Interviewer: What is the target, and where does the binder sit?

Designer: It is a putative beta-lactamase-inhibitor-like, PepSY-like domain-containing protein from the Chryseobacterium group. A helical minibinder of 73 residues lies against several of its strands and loops. All structures and outcomes here, however plausible, are computed rather than measured.

Interviewer: The target sequence is: MKIRKGLIPMIAASLLLASCEKKVVVQDQTGNETSVSDAPNTTISNNETVQREDLPEPVKSFVDKHYAGTGVAHYELKTIPAMGDRYEVKMNNGAEIDFDKDGNWEEIKDGQGVPDALVPQNILSYVQQNYPGIKIKSIDKDKNKIKVDLLNDIDLEFDSNGTFIRIDK

The starting binder is: SLPMAIDELAMFMESMFKERRKRGLREEDADEIYREGLREIERRYGGFPPEDKRELYRVAEEWYDFLMREARR

The two are predicted to dock like this:
């Protein structure tokens, strides 16, 4: 009887199992050397964590140049559906930088302020002129637009050339 | 074309993902973004051949799995 009974159970279990127990579902629950956990890992971990040596050289150079005094907490590889692979570097101070597979940065979040050198000049000029003294806490480059979040919680949107479009809510 | 539609769908779903991530992505957000993706497929690409629509639905399902992993971090 199970069922469904409930509806309950299975959907949640399936979701987890779809990710972590493909074969394990049919085998056991605890995995290969012991537990179900063992699909690629007896330990828990996210298969997206990588080592510095696995990063493209431009990513490593970027971190060394712009965040030299900040320690790195860890590195991740993310595969975004239909958008491709990305690398993320998480710093001990909470800053995060996402890079495309070639090592070009796409998003920077930094609660201490994104360094001015990393902000496209016309965007930096716009922010300095219209919001003097307010630092940028994140900048995110999409294909057609660039979103900038300020430390005072104002969000701005620019086109891909850096021309202001609107204040976003 | 199918490749263009895939790019447009992924950009649509990514836009919702990035907006909800600002306040902490939840599982309910993953469900909603997925449903909005399915609705977008029918709204913009409902006249595509069945084979192409199946590919678009597969992309939306991959997005759902990705969003659920992100919401559970």
């Amino acid at each position: 009887m199970k069922i469904r009974k409930g509806l309950i159970p299975m959907i949640a279990a399936s979701l987890l199992l779809a990710s972590c127990e493909k074969k394990v579902v049919v085998q056991d629950q605890t995995g290969n050397e012991t537990s179900v956990s063992d699909a690629p890992n007896t330990t828990i971990s996210n298969n997206e964590t990588v080592q510095r040596e696995d990063l493209p050289e431009p990513v490593k150079s970027f971190v060394d140049k712009h965040y030299a005094g900040t320690g790195v907490a860890h590195y991740e590889l993310k595969t975004i559906p239909a958008m491709g692979d990305r690398y993320e570097v998480k710093m001990n101070n909470g800053a995060e930088i996402d890079f495309d597979k070639d090592g070009n940065w796409e998003e920077i979040k930094d609660g201490q302020g994104v360094p001015d050198a990393l902000v496209p000049q016309n965007i930096l000029s716009y922010v300095q002129q219209n919001y003097p003294g307010i630092k940028i806490k994140s900048i995110d480059k999409d294909k057609n637009k660039i979103k900038v979040d300020l430390l005072n919680d104002i969000d701005l949107e620019f086109d891909s050339n850096g021309t202001f479009i609107r204040i976003d809510k | 074309s199918l490749p263009m539609a895939i790019d447009e769908l992924a950009m649509f779903m990514e836009s919702m993902f990035k907006e909800r991530r600002k306040r902490g992505l939840r599982e309910e957000d993953a469900d909603e973004i997925y449903r909005e993706g399915l609705r977008e497929i029918e709204r913009r690409y409902g006249g595509f051949p069945p084979e192409d629509k199946r590919e678009l639905y597969r992309v939306a399902e991959e997005w759902y799995d990705f969003l659920m992993r992100e919401a559970r971090r």

How does the binder fare with M11V and E70D?

Designer: Met11 rests against the target's Lys143, and Glu70 grazes its Lys78. The mutant ranks worse and has no reliable pose. Both replacements are shorter and may lack reach, but their effects cannot be separated.

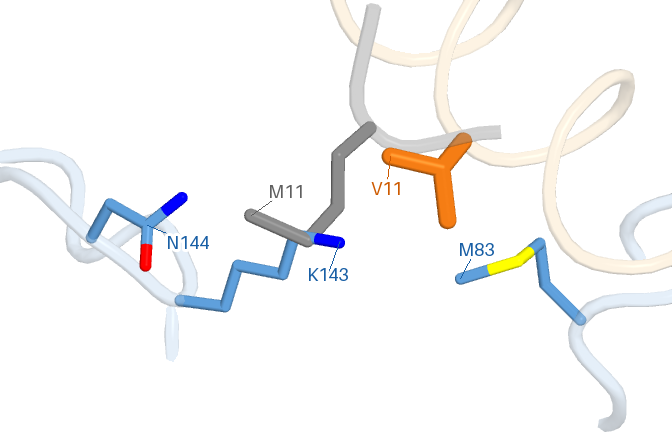
M11V near target Met83, Lys143 and Asn144, with the old side chain gray, the new one orange and target residues blue. In every panel, a dashed line is a polar contact in that particular model; a bond that most other predictions lack is treated as absent in the text.

Interviewer: What about R21K?

Designer: Arg21, in the first helix, forms a salt bridge with target Glu107, close to the target's positive Lys78 and Lys109. Predicted affinity falls, and the binder's placement becomes uncertain. Lysine keeps the charge, so arginine's longer reach or its broad, hydrogen-bonding tip probably matters.

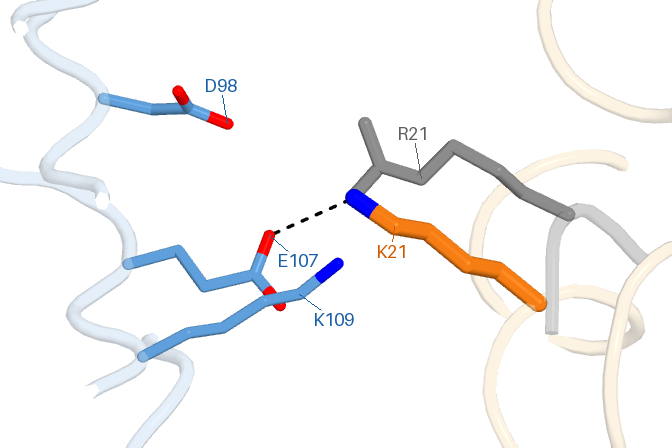
R21K beside target Asp98, Glu107 and Lys109.

Interviewer: And R21K together with W63A?

Designer: Besides Arg21's salt bridge, this involves Trp63 in the third helix, which lies against target Ile80 and Pro81 and hydrogen-bonds to the proline's backbone. The mutant ranks far worse, with no dependable pose. Since R21K alone costs less, losing the large ring probably adds to the damage.

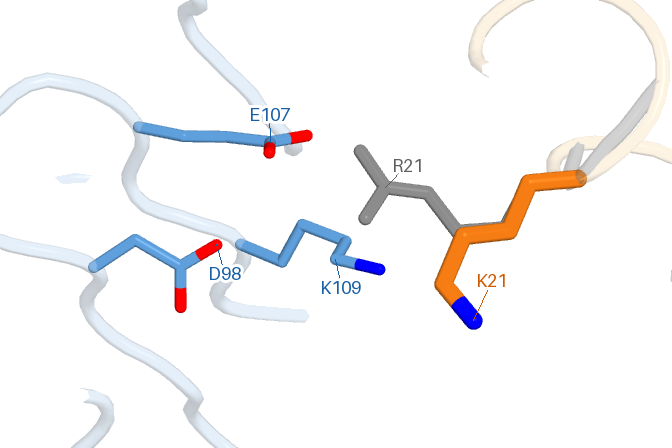
R21K with target Asp98, Glu107 and Lys109.

Interviewer: What do F17Y and E61N do?

Designer: Neither Phe17 in the first helix nor Glu61 in the third has a lasting target contact. Predicted affinity rises, making this the best design so far. In a shifted pose, Tyr17 hydrogen-bonds to target Lys78, while Asn61 meets target Lys23 and hydrogen-bonds to the backbone of its Val24. The binder's Tyr34 and Leu38 also engage that loop. The new hydrogen bonds plausibly help, though neither mutation can claim sole credit.

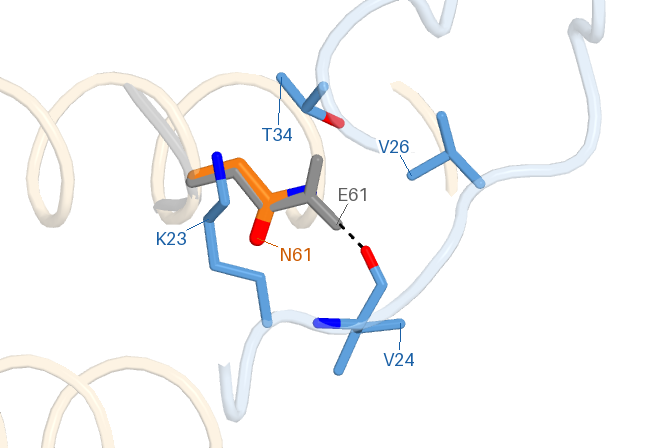
E61N near target Lys23, Val24 and Val26.

Interviewer: From there, what about Y34D and N61W?

Designer: Tyr34, in the second helix, and Asn61 both touch target Lys23 and hydrogen-bond to its Val24 backbone. The pair is predicted to destabilize the complex greatly, and no clear pose emerges. A short acid and a bulky ring probably cannot reproduce that fit.

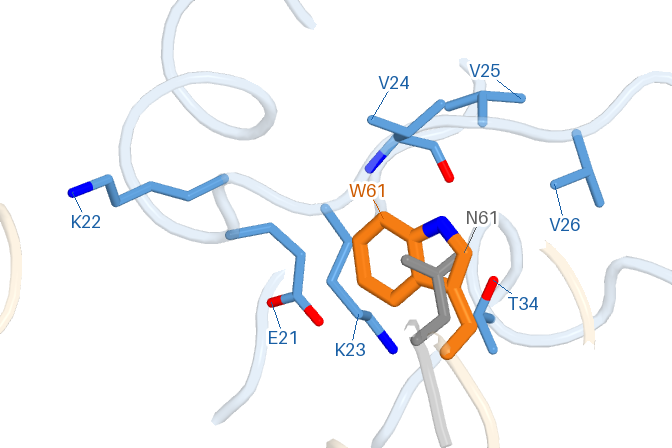
N61W beside target Lys23, Val24 and Val26.

Interviewer: What happens with R54K?

Designer: Arg54, in the third helix, leans on target Gln27. Predicted affinity is about the same, so arginine stays. Lysine touches target Val26 instead, and the binder's Ala10 loses contact with target Ala82. Either long, positive side chain seems acceptable.

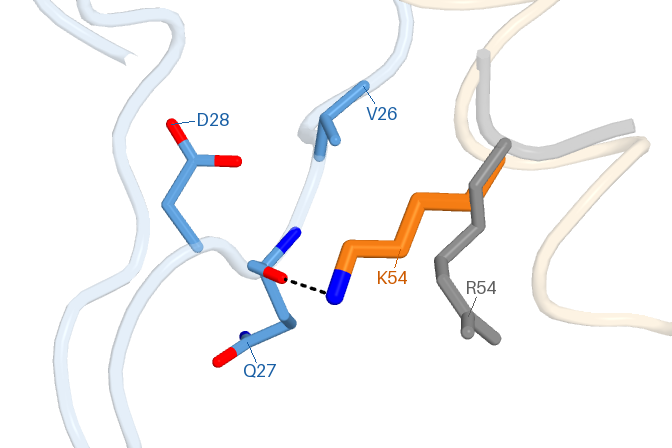
R54K near target Val26, Gln27 and Asp28.

Interviewer: And E62M with E70S?

Designer: In the third helix, Glu62 sits against target Pro81, while Glu70 now hydrogen-bonds to target Asn47 and pairs with its Lys78. Predicted affinity falls sharply, leaving no trustworthy pose. Serine may be too short to reach those partners, although methionine could also be responsible.

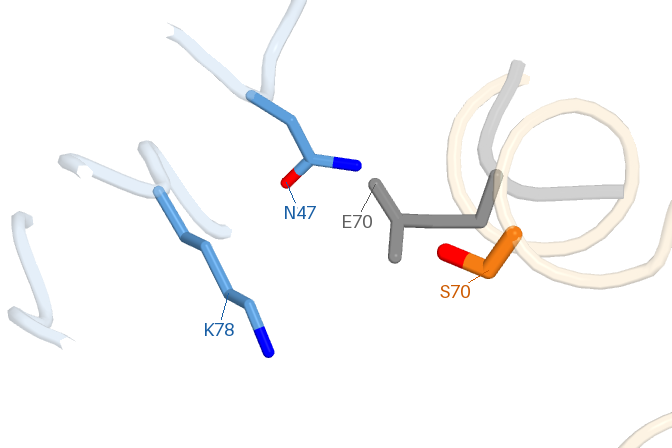
E70S beside target Asn47 and Lys78.

Interviewer: How about R72D?

Designer: Arg72, late in the third helix, has no stable target partner. The ranking hardly moves, and the mutation is not kept. Aspartate finds no partner either, which may explain the tolerance. The pose does shift, bringing binder Asp31 to target Lys22 and binder Arg69 to the backbone of target Ser45.

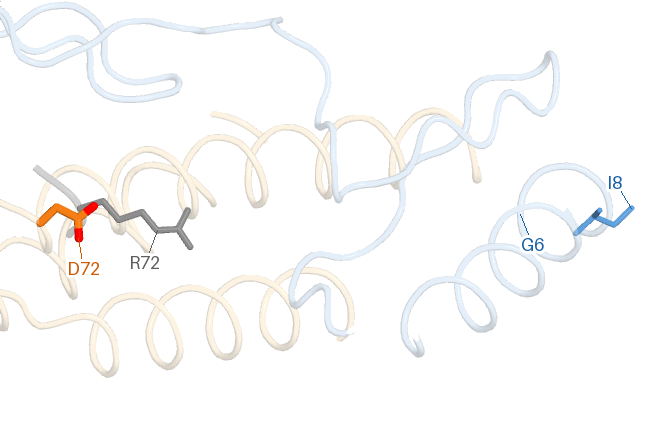
R72D with target Gly6 and Ile8.

Interviewer: What does I6W do?

Designer: Ile6, early in the first helix, only brushes target Ala82. The mutant ranks far worse and cannot be placed reliably. Tryptophan might crowd the loop or disturb the binder's fold, but so light a contact does not explain the loss.

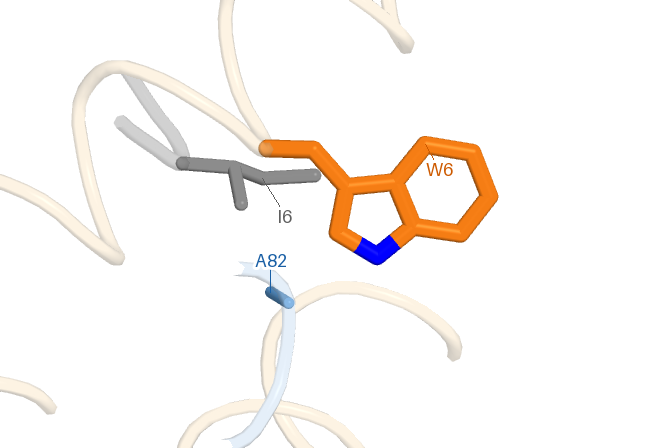
I6W near target Ala82.

Interviewer: And I6A with R21Y?

Designer: Ile6 skims target Ala82, and Arg21 now bridges target Asp98 and Glu107. Predicted affinity decreases steeply, with no settled pose. Neutral tyrosine cannot make those salt bridges, a likely cost, though shrinking Ile6 may contribute.

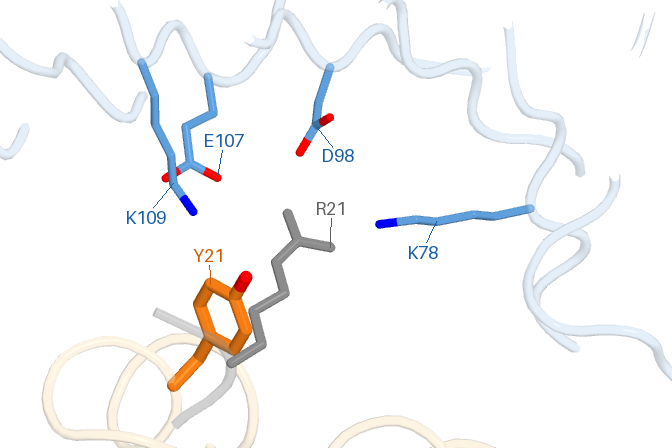
R21Y among target Lys78, Asp98, Glu107 and Lys109.

Interviewer: What about A10Y and R73M?

Designer: Ala10, in the first helix, nestles against target Ala82 and Met83. The terminal Arg73 pairs with target Glu76, near its Lys78. These mutations are predicted to destabilize the complex severely, and the pose is unresolved. Tyrosine may not fit alanine's space, and methionine gives up a charge pair.

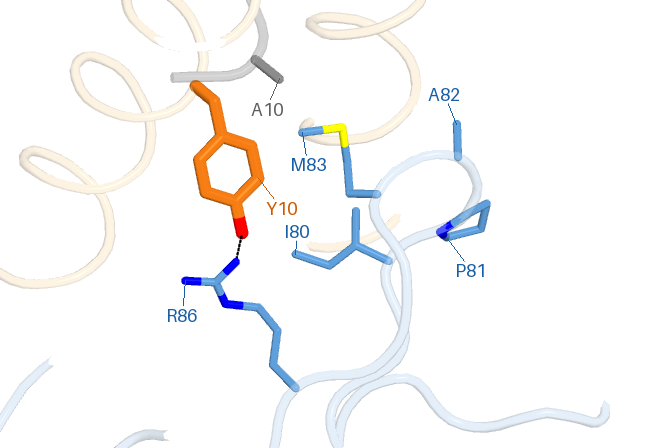
A10Y beside target Pro81, Ala82 and Met83.

Interviewer: How does K22R fare?

Designer: The binder's Lys22, in the first helix, forms a salt bridge with target Asp149. Predicted affinity is essentially unchanged, so lysine remains. Arginine keeps the bridge and touches target Lys147, where charge repulsion may offset the added packing.

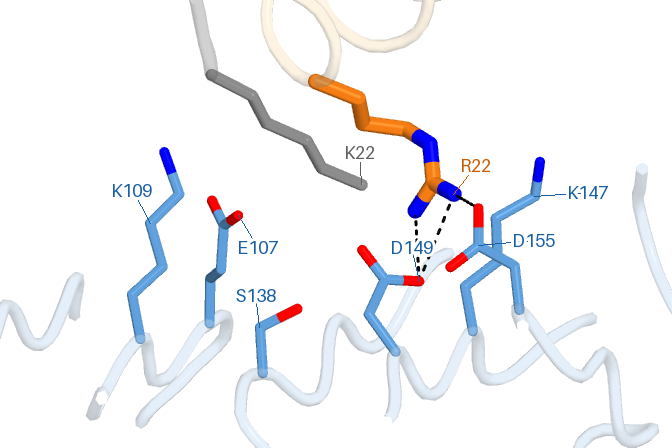
K22R near target Lys147 and Asp149.

Interviewer: And E14I with E62Y?

Designer: Glu14, in the first helix, lightly touches target Ile80 and Met83, and Glu62 rests on its Pro81. This mutant ranks far worse, without a credible pose. Both mutants that replace Glu62 fare badly, suggesting that glutamate suits the spot, but neither isolates it.

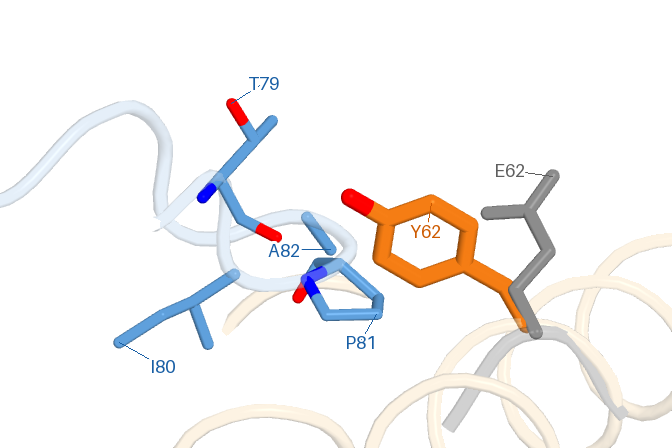
E62Y beside target Ile80, Pro81 and Ala82.

Interviewer: What about R69E?

Designer: Arg69, in the third helix, grazes target Ile44 and Asn46. The mutation is predicted to stabilize the complex and is carried forward. Glu69 fits against target Ser45 and Asn46 and hydrogen-bonds to both, including the latter's backbone. The binder's Phe66 gains contact with target Asn46 and Lys78, and its Arg73 hydrogen-bonds to target Asn47. This polar loop seems to prefer a hydrogen-bond acceptor to arginine's donors.

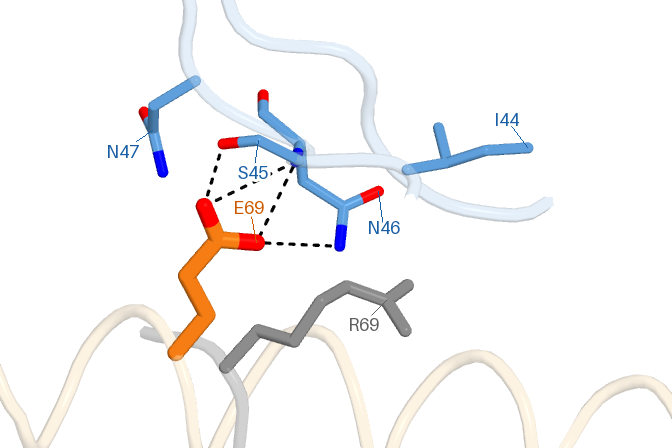
R69E with target Ile44, Ser45, Asn46 and Asn47.

Interviewer: What happens with M11R and E70I?

Designer: Met11 now just brushes target Met83, while Glu70 hydrogen-bonds to target Asn47 and pairs with its Lys78. Predicted affinity increases, and both mutations join the best design so far. Arg11 lies along target Met83 and forms a salt bridge with its Asp142, despite its Lys143 nearby. Ile70 presses against target Asn47 and Lys78. Binder Glu69 gains a hydrogen bond to the target's Asn47 backbone, while binder Tyr17 and Arg73 lose their hydrogen bonds. The new charge pair and packing may outweigh the losses, but each mutation's share is unknown.

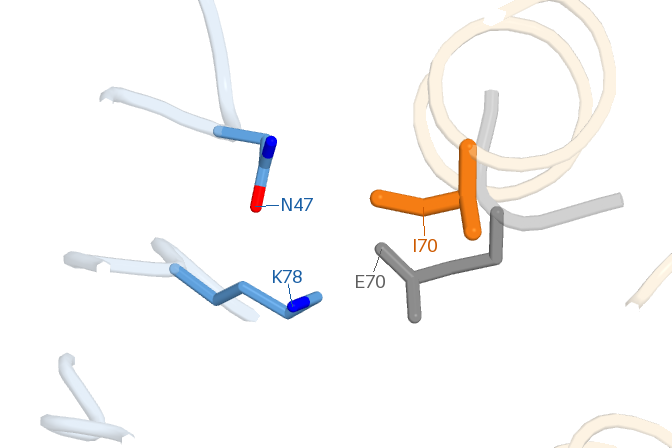
E70I beside target Asn47 and Lys78.

Interviewer: And K18T with D65N?

Designer: Lys18, in the first helix, forms a salt bridge with target Asp140, as Asp65 in the third does with target Lys23. Predicted affinity falls a long way, and the pose is uncertain. Both replacements are neutral, so losing one or both bridges is the likely cause.

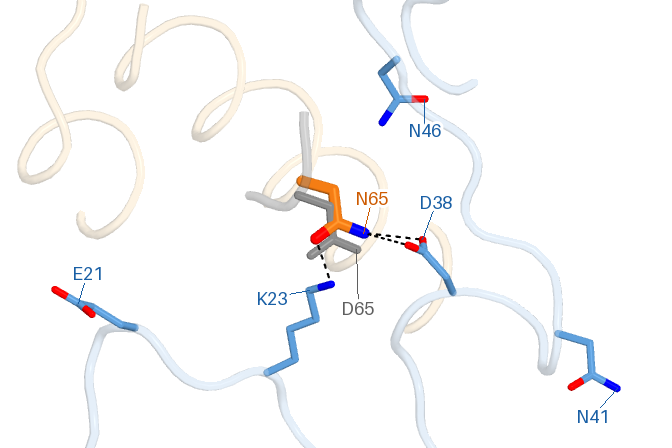
D65N near target Glu21, Lys23 and Asn46.

Interviewer: How about D65L and R72K?

Designer: Asp65 holds target Lys23, whereas Arg72 has no regular partner. The mutant ranks worse. Neither new side chain keeps a target contact, the pose shifts, and binder Tyr34 and Asn61 lose their hold on target Lys23. Tyr34 also loses its hydrogen bond to the target backbone. Since position 72 tolerates even aspartate, losing the acid at 65 is the likelier cause.

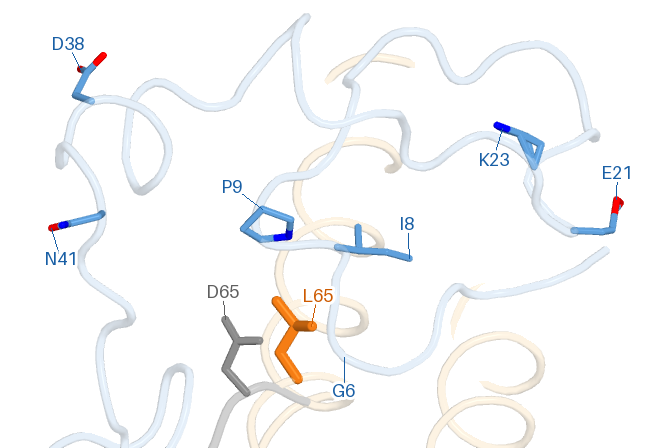
D65L with target Glu21, Lys23 and Asn41.

Interviewer: What do R11T and Y17Q do?

Designer: Arg11 contacts target Met83 and pairs with its Asp142, while Tyr17 now only skims target Lys78. There is a large decrease in predicted affinity. Thr11 scarcely reaches target Met83 and Lys143, and Gln17 has no lasting contact. The binder shifts and gains salt bridges elsewhere, but its Arg21 loses those to target Glu88 and Asp98, and its Phe66 leaves target Lys78. One or both old side chains may help keep the binder aligned.

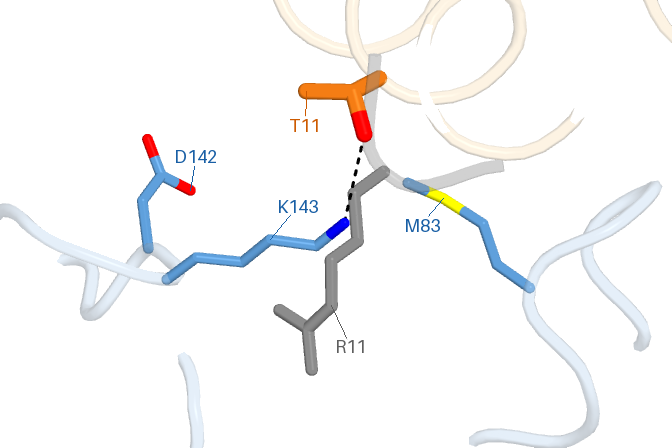
R11T near target Met83, Asp142 and Lys143.

Interviewer: Which design ranks best overall?

Designer: The one carrying M11R, F17Y, E61N, R69E and E70I. It ranks far better than the start, and its interface is predicted with confidence.

Its sequence is: SLPMAIDELARFMESMYKERRKRGLREEDADEIYREGLREIERRYGGFPPEDKRELYRVANEWYDFLMEIARR

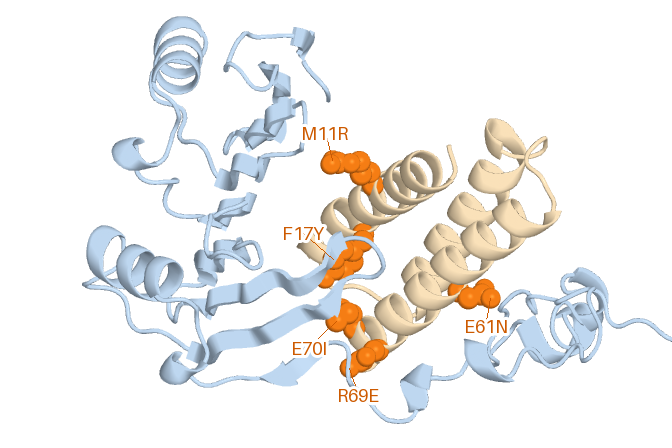
The whole final complex, with the target pale blue, the binder pale orange and side chains that differ from the start as orange spheres.

Interviewer: So what does this target want from a binder?

Designer: Along the first helix, the predictions favor long, positive side chains facing the target's acids: Arg11 for Asp142, Lys18 for Asp140, and lysine or arginine at 22 for Asp149. At binder position 21, facing target Glu88, Asp98 and Glu107, they prefer arginine even to lysine.

On the third helix, they favor the aromatic Trp63 and Phe66 over target Ile80 and Pro81, an acceptor such as Glu69 for target Ser45 and Asn46, and, alongside binder Arg11, a nonpolar Ile70. The target's loop at Lys23 and Val24 is held by hydrogen bonds from binder Tyr34 and Asn61 and by the charge of binder Asp65.

The predictions disfavor tryptophan at binder position 6. They also argue against bulk at 10, short side chains at 11, 63 and 70, and removing the acids at 62 and 65, though those lessons rest on paired mutations.